# Editing an antibody against a clostridial DUF3606 protein

The target was a DUF3606 domain-containing protein from Clostridium: MLGFKFKRKTGNKTYKAPLNYSIINLDEDDEINWWCKELSCTEEELIDAVNKVGNSTNRVKEYFGEN

The starting antibody Fv, with heavy (H:) and light (L:) chains each numbered sequentially: VH: QVQLVQSGAEVKKPGSSVKVSCKASGGSLSSSRVSWVRQAPGQGLEWMGWILVRRSYPNYAQKFQGRVIITADESSNTAYMELNSLKSEDTAVYYCAKPDLDRFRNEDGLGQIPLDIWGQGTMVTVSS VL: DIVLTQTPLSLPVSLGDQASISCRSSQSLVDDGGNISLHWYLQKPGQSPKLLIYKASNRFSGVPDRFSGSGSGTDFTLKISRVEAEDLGVYFCSQSQGYIRVTFGAGTKLELK

Folding the sequences together gives this model.
């Protein structure tokens, strides 16, 4: 169950996992939802982070302070 | 076979605003990014920004921040670019462009795909 | 912002010549997934830009095999093995690294001598 380690009330929906966990693909709705669940963020927060630091998963995690 | 059809040419006075429309046919804008790119006469291409249509999240080039507003209306399958406080330097052809996600929907790197679908361009002339 | 520097800005040729156009990026265009975000467009007079090469080396549908792209990191090249009349126009490189910004090179005008 992807995203289960998140403690937010995101519901029970399962989104298709990314093909590549090193990057975030904003062109796929399921991937946006999957990463929001995985990173415990809103889609606004995710899109803002990617627009500022790029699509690198590591850079986005650093942006959120999850180093 | 997605096609982008833009609104017609406009002549504007300095200080006014222009709003260019970009209507998609043969496919939905909802799952795509739409970019706006302009080209002044005899000049190169200048990216103005894009919008993630379904999420209504625009991203603007710093040069245009505060003057450009990019929006989309999913029900009419149309994207819009509004440029305010027009100056003569804003005289250009304005293009909308998007990736064809069905053509490039494969493994990695979807977010790195090119703009393969372009509108016909809209000439905006700013003169006194 | 990532700066793309194209050379030359003007490339006079005879039909049948080989042509080579360079695009240099101020930063690497290879993302953490190994994808290259460098693309090539041709704009003929009075037309919208048309995609030729995407992700540095992939020929877009319908593009003749006399066009080839190469490079990685910061240095990229577009080659035309034998220039034909329909190849004349302005060539742009473009990058879209990481959803931050899209930028274009200044363009290279391929024109007859």
């Amino acid at each position: 169950m992807l995203g289960f380690k998140f403690k937010r009330k995101t519901g029970n929906k399962t989104y298709k996992a990314p093909l590549n966990y090193s990057i975030i693909n904003l062109d796929e709705d399921d991937e946006i939802n999957w990463w929001c669940k995985e990173l415990s963020c809103t889609e606004e927060e995710l899109i803002d982070a990617v627009n500022k630091v790029g699509n690198s998963t590591n850079r986005v995690k650093e942006y959120f302070g999850e180093n | 076979q997605v096609q982008l059809v833009q609104s017609g040419a406009e002549v504007k006075k300095p200080g006014s605003s222009v709003k260019v429309s970009c209507k998609a046919s043969g496919g939905s804008l909802s799952s795509s990014r739409v970019s706006w790119v302009r080209q002044a006469p005899g000049q190169g291409l200048e990216w103005m920004g894009w919008i993630l249509v379904r999420r209504s999240y625009p991203n603007y080039a710093q040069k245009f921040q505060g003057r450009v507003i990019i929006t989309a209306d999913e029900s009419s399958n149309t994207a819009y670019m509004e440029l305010n406080s027009l100056k003569s330097e804003d005289t250009a052809v304005y293009y909308c462009a998007k990736p064809d996600l069905d053509r490039f929907r494969n493994e990695d790197g979807l977010g790195q795909i090119p703009l393969d679908i372009w509108g016909q361009g809209t000439m905006v002339t700013v003169s006194s | 912002d990532i700066v793309l520097t194209q050379t030359p800005l003007s490339l006079p040729v005879s039909l049948g010549d080989q042509a080579s156009i360079s695009c240099r990026s101020s930063q690497s265009l290879v993302d953490d997934g190994g994808n290259i975000s460098l693309h090539w467009y041709l704009q003929k007079p009075g037309q919208s830009p048309k995609l030729l090469i995407y992700k540095a080396s992939n020929r877009f549908s319908g593009v003749p095999d006399r066009f080839s792209g190469s490079g990685s990191g910061t240095d990229f090249t577009l080659k035309i093995s034998r220039v034909e009349a329909e190849d004349l126009g302005v060539y742009f490189c473009s990058q879209s690294q990481g959803y931050i910004r899209v930028t274009f090179g200044a363009g290279t005008k391929l024109e007859l001598k």

All structures and effects on binding here are computer predictions, not measurements.

Step 1. H:D108W/L:D31L gave a poorer predicted binder. In the starting design, H:D108 in CDR-H3 grazed target L19 and N20, and L:D31 in CDR-L1 grazed target I23 and N55. With hydrophobic side chains replacing both aspartates, the antibody could not be placed reliably, so those faint contacts had offered no obvious room for improvement. The starting design remained the parent sequence.

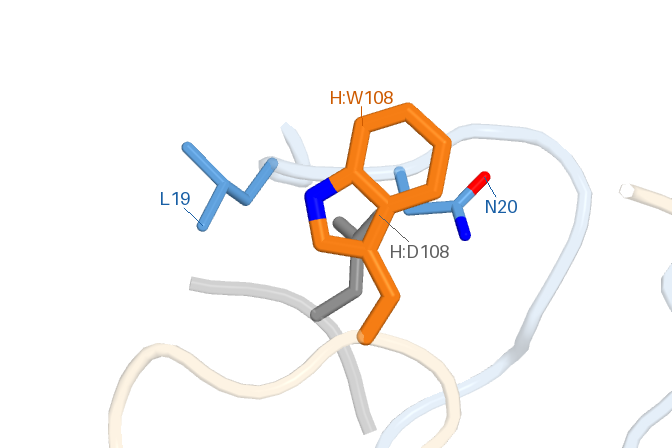
H:D108W near target L19 and N20, with the old side chain gray, the new one orange and target residues blue. Here and below, any dashes link polar atoms that lie close in one sampled model; the text counts only contacts that most of the models share.

Step 2. With H:Q112M/L:Y99F, predicted affinity was much higher. In CDR-L3, L:Y99 had hydrogen-bonded to target N25, D27 and the L26 backbone. Phenylalanine gave up those bonds and lay against N25, L26, D27 and V50. Position H:112 in CDR-H3 only shifted from brushing target N55 to brushing D27, but the neighboring H:I113 backbone gained a hydrogen bond to D27. H:R55 also gained bonds to target N33 and the D29 backbone, while H:L110 loosened from N25. Both edits entered the parent sequence, their separate contributions unresolved.

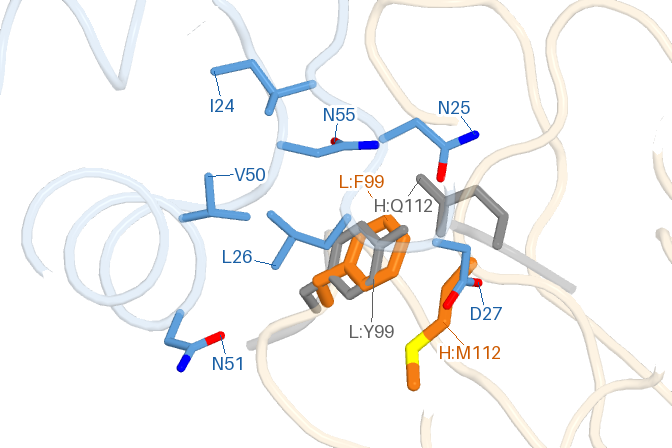
L:Y99F and H:Q112M with target N25, L26, D27, V50 and N55.

Step 3. H:M112R/L:F99M was expected to hurt badly. Arginine might have paired with nearby target D27, but no dependable complex emerged. Flexible methionine may have been a poor substitute for the flat ring against target L26 and V50, though either edit could have been responsible. Both were dropped.

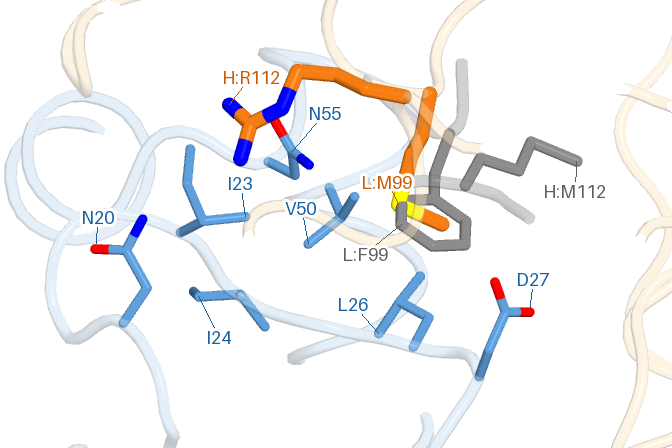
L:F99M and H:M112R near target L26, D27 and V50.

Step 4. H:N59H/H:L110G raised predicted affinity. In CDR-H2, histidine rested against target N51 just as asparagine had. In CDR-H3, leucine had only skimmed target I23 and N25, whereas glycine made a backbone hydrogen bond to N25. Removing the side chain perhaps let the loop approach more closely, although the edits were not tested apart. The pair joined the parent sequence.

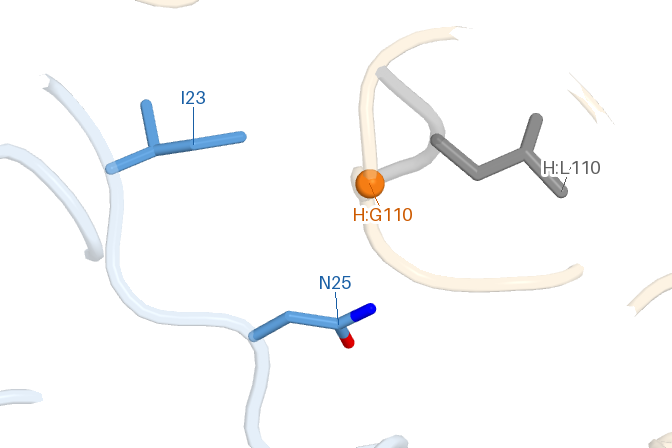
H:L110G beside target I23 and N25.

Step 5. H:D108E/L:D31Y made a much poorer predicted binder. L:D31 had by now formed a hydrogen bond to target N55, and H:D108 lightly touched target L19. Neither longer replacement held a stable contact, and H:Y57 came away from target D48. A short polar group seemed better suited to N55 than a bulky ring. The parent sequence stood.

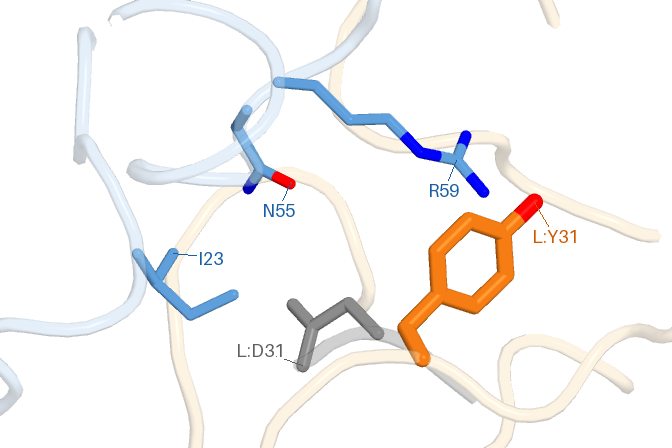
L:D31Y near target I23, N55 and R59.

Step 6. Predicted affinity fell steeply with H:R54S/L:F99H. In CDR-H2, serine gave up arginine's salt bridge to target D29 and hardly reached it, while H:R55 lost its bond to the D29 backbone. The smaller, more polar histidine ring no longer sat against target L26 and V50. Charge pairing and hydrophobic packing disappeared together, so the cost could not be divided. Neither edit was kept.

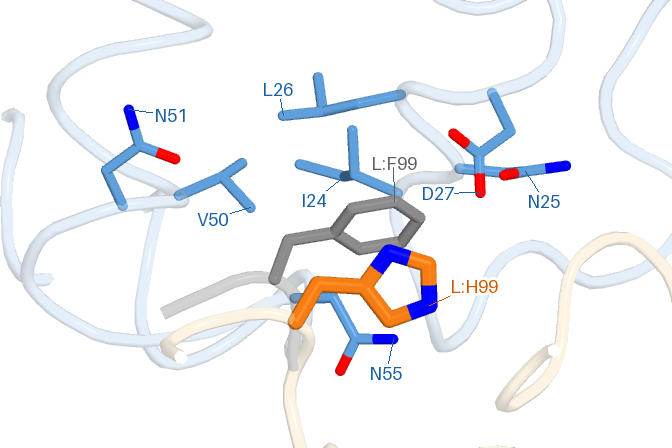
L:F99H among target N25, L26, D27, V50, N51 and N55.

Step 7. H:L52K/L:N35F was expected to hurt. Leucine in CDR-H2 had leaned on target I47; lysine instead bonded to the target L26 backbone and formed a salt bridge with D29. In CDR-L1, phenylalanine firmed up a faint contact with target I23. However, H:R55 lost its hold on target I32, N33 and the D29 backbone. The new interactions may have come at the expense of better ones, and the pair was discarded.

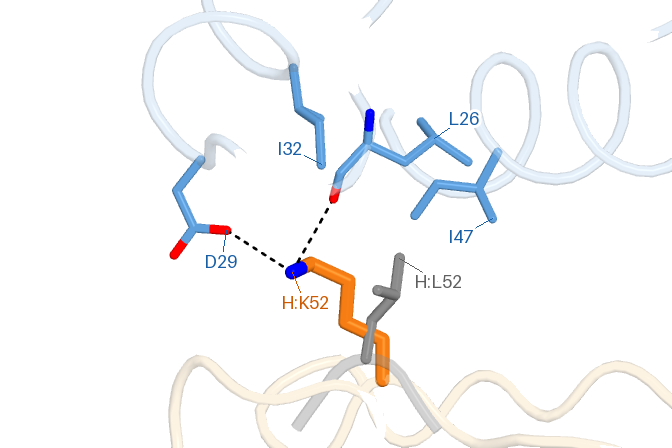
H:L52K with target L26, D29, I32 and I47.

Step 8. L:D32T/L:F99I produced a far poorer predicted binder. It replaced the CDR-L1 aspartate that hydrogen-bonded to target S56 and swapped the ring against target L26 and V50 for a branched chain. No trustworthy pose resulted, leaving the cause uncertain and the parent sequence unchanged.

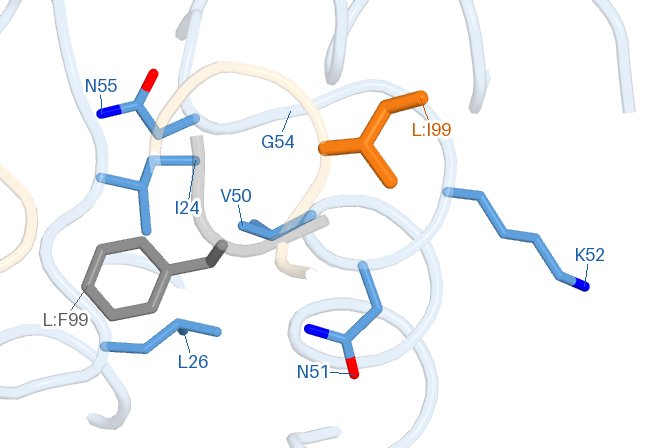
L:F99I, overlaid on the parent's pose, near target I24, L26, V50 and N55.

Step 9. L:F99Y alone lowered predicted affinity. Restoring the hydroxyl kept the ring's packing, extended it to target N55, and added hydrogen bonds to the N25 and D27 side chains and the L26 and D27 backbone. The extra contacts did not explain the outcome, although burying a hydroxyl may have cost more in lost hydration than its bonds repaid. Phenylalanine stayed, now supported by a direct comparison.

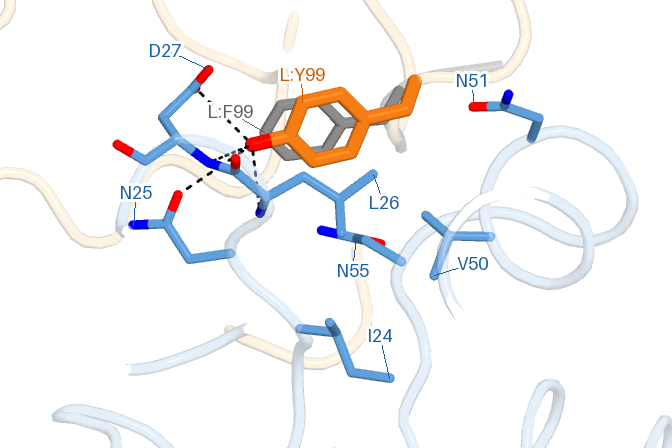
L:F99Y with target N25, L26, D27, V50 and N55.

Step 10. L:D31H was a poorer predicted binder. Histidine lost aspartate's hydrogen bond to target N55 and found no lasting partner. Added packing elsewhere, H:L52 against target L26 and L:F99 against N55, apparently did not compensate. Together with the leucine and tyrosine variants, this suggested a preference for a small carboxylate, and L:D31 was retained.

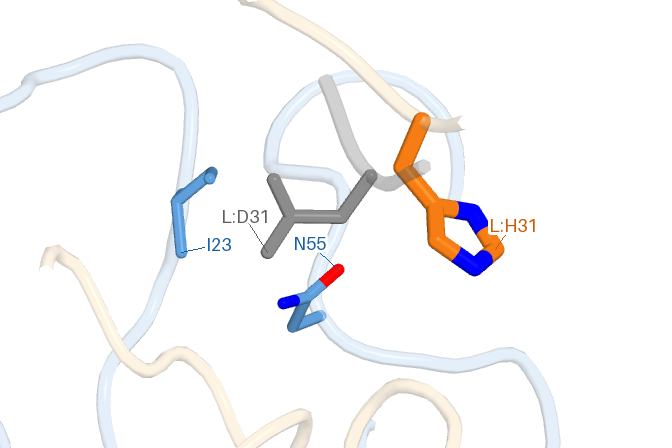
L:D31H beside target I23 and N55.

Step 11. L:D32M was expected to hurt greatly. This single edit removed the carboxylate that bonded to target S56, and the complex could no longer be modelled with confidence. As with threonine earlier, a neutral replacement seemed unable to stand in at this polar spot. The aspartate stayed.

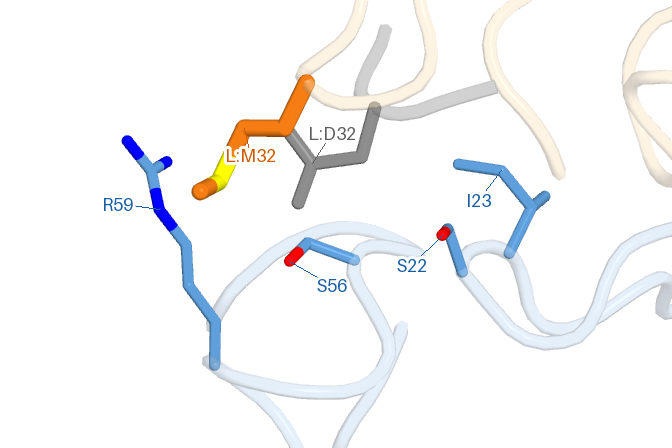
L:D32M near target S22, I23, S56 and R59.

Step 12. H:R55Y was expected to help. This CDR-H2 arginine had formed salt bridges with target D29 and E43 and bonded to N33 and the D29 backbone. Tyrosine gave those up, hydrogen-bonded to the D29 side chain, and kept the packing against I32, E43 and I47. Elsewhere, H:Y57 gained a bond to target D48 and H:I113 settled against D27, while H:R105 lost its salt bridge to E28. A ring plausibly suited the isoleucines better, with its hydroxyl still serving the acidic rim. The edit entered the parent sequence.

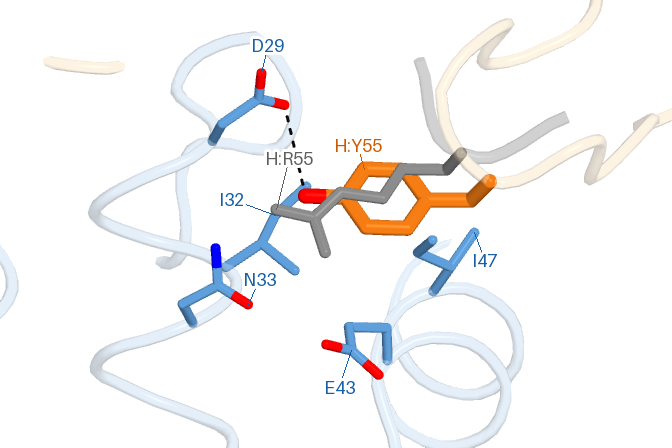
H:R55Y among target D29, I32, N33, E43 and I47.

Step 13. After H:W50L, predicted affinity was far lower. The CDR-H2 tryptophan had only grazed target N51, and leucine made no consistent contact. Yet the H:I113 bond to target D27, the L:G98 backbone bond to N55 and the L:F99 packing against V50 all vanished, with L:I100 gaining contact with N51. The large ring probably braced the neighboring loops, and it was kept.

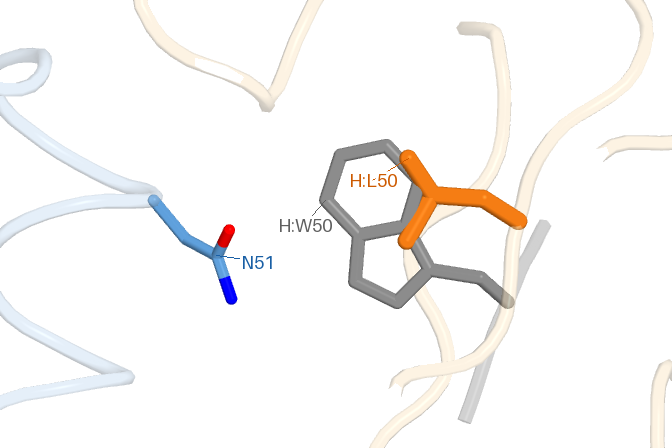
H:W50L near target N51.

Step 14. H:G111R/L:F99Y gave a much poorer predicted binder, with no credible pose. The CDR-H3 glycine had lain close to target I23, N25 and D27, where arginine may not have fitted. Tyrosine had already been unfavorable alone, so arginine could not take all the blame. Both edits were set aside.

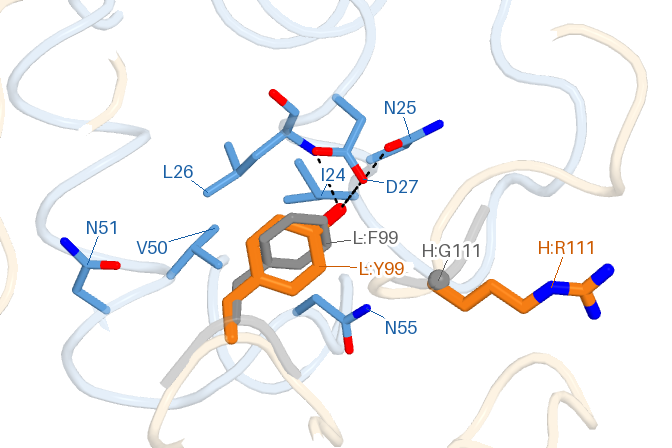
L:F99Y and H:G111R near target I24, N25, L26 and D27.

Step 15. H:G110L/L:F99Y reduced predicted affinity. H:G110 by now only skimmed target I23, I24, N25 and N55, and leucine held no contact. Tyrosine regained its bonds to target N25, D27 and the L26 backbone, but lost the backbone bond L:F99 had made to N51. Since tyrosine alone had also been unfavorable, leucine's effect remained unclear. The parent sequence was unchanged.

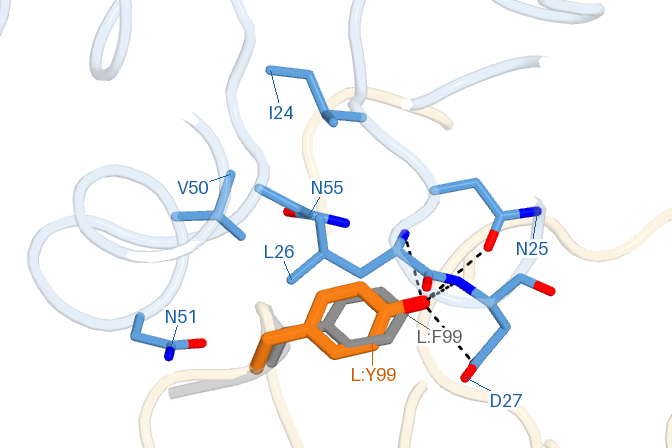
L:F99Y with target N25, L26, D27, V50 and N51.

The best design carried H:R55Y/H:N59H/H:L110G/H:Q112M/L:Y99F and was a far better predicted binder than the start, with a confidently modelled interface: VH: QVQLVQSGAEVKKPGSSVKVSCKASGGSLSSSRVSWVRQAPGQGLEWMGWILVRYSYPHYAQKFQGRVIITADESSNTAYMELNSLKSEDTAVYYCAKPDLDRFRNEDGGGMIPLDIWGQGTMVTVSS VL: DIVLTQTPLSLPVSLGDQASISCRSSQSLVDDGGNISLHWYLQKPGQSPKLLIYKASNRFSGVPDRFSGSGSGTDFTLKISRVEAEDLGVYFCSQSQGFIRVTFGAGTKLELK

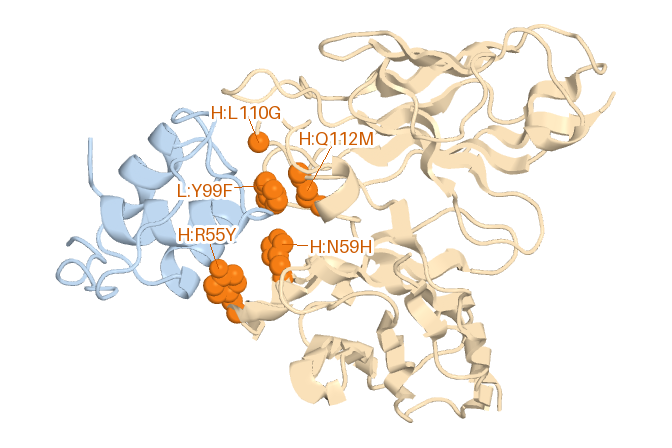
The final complex, with the target pale blue, the antibody pale orange and side chains that differ from the start as orange spheres.

For this target, the predictions favored aromatic rings on its hydrophobic patches: phenylalanine at L:99 against L26 and V50, and tyrosine at H:55 against I32 and I47. H:L52 added packing against target L26 and I47, as did L:I100 against V53 and G54. The target's acids were met by H:R33 and the H:I113 backbone at D27, H:R54 at D29, and H:Y57 at D48. Its N55 and S56 favored short aspartates at L:31 and L:32, alongside the L:G98 backbone.

The predictions also favored keeping the large H:W50 ring. Histidine at H:59, glycines at H:110 and H:111, and methionine at H:112 had support only from paired edits. They argued against replacing the CDR-L1 aspartates, shrinking H:50, or adding a hydroxyl at L:99, even where it brought more hydrogen bonds.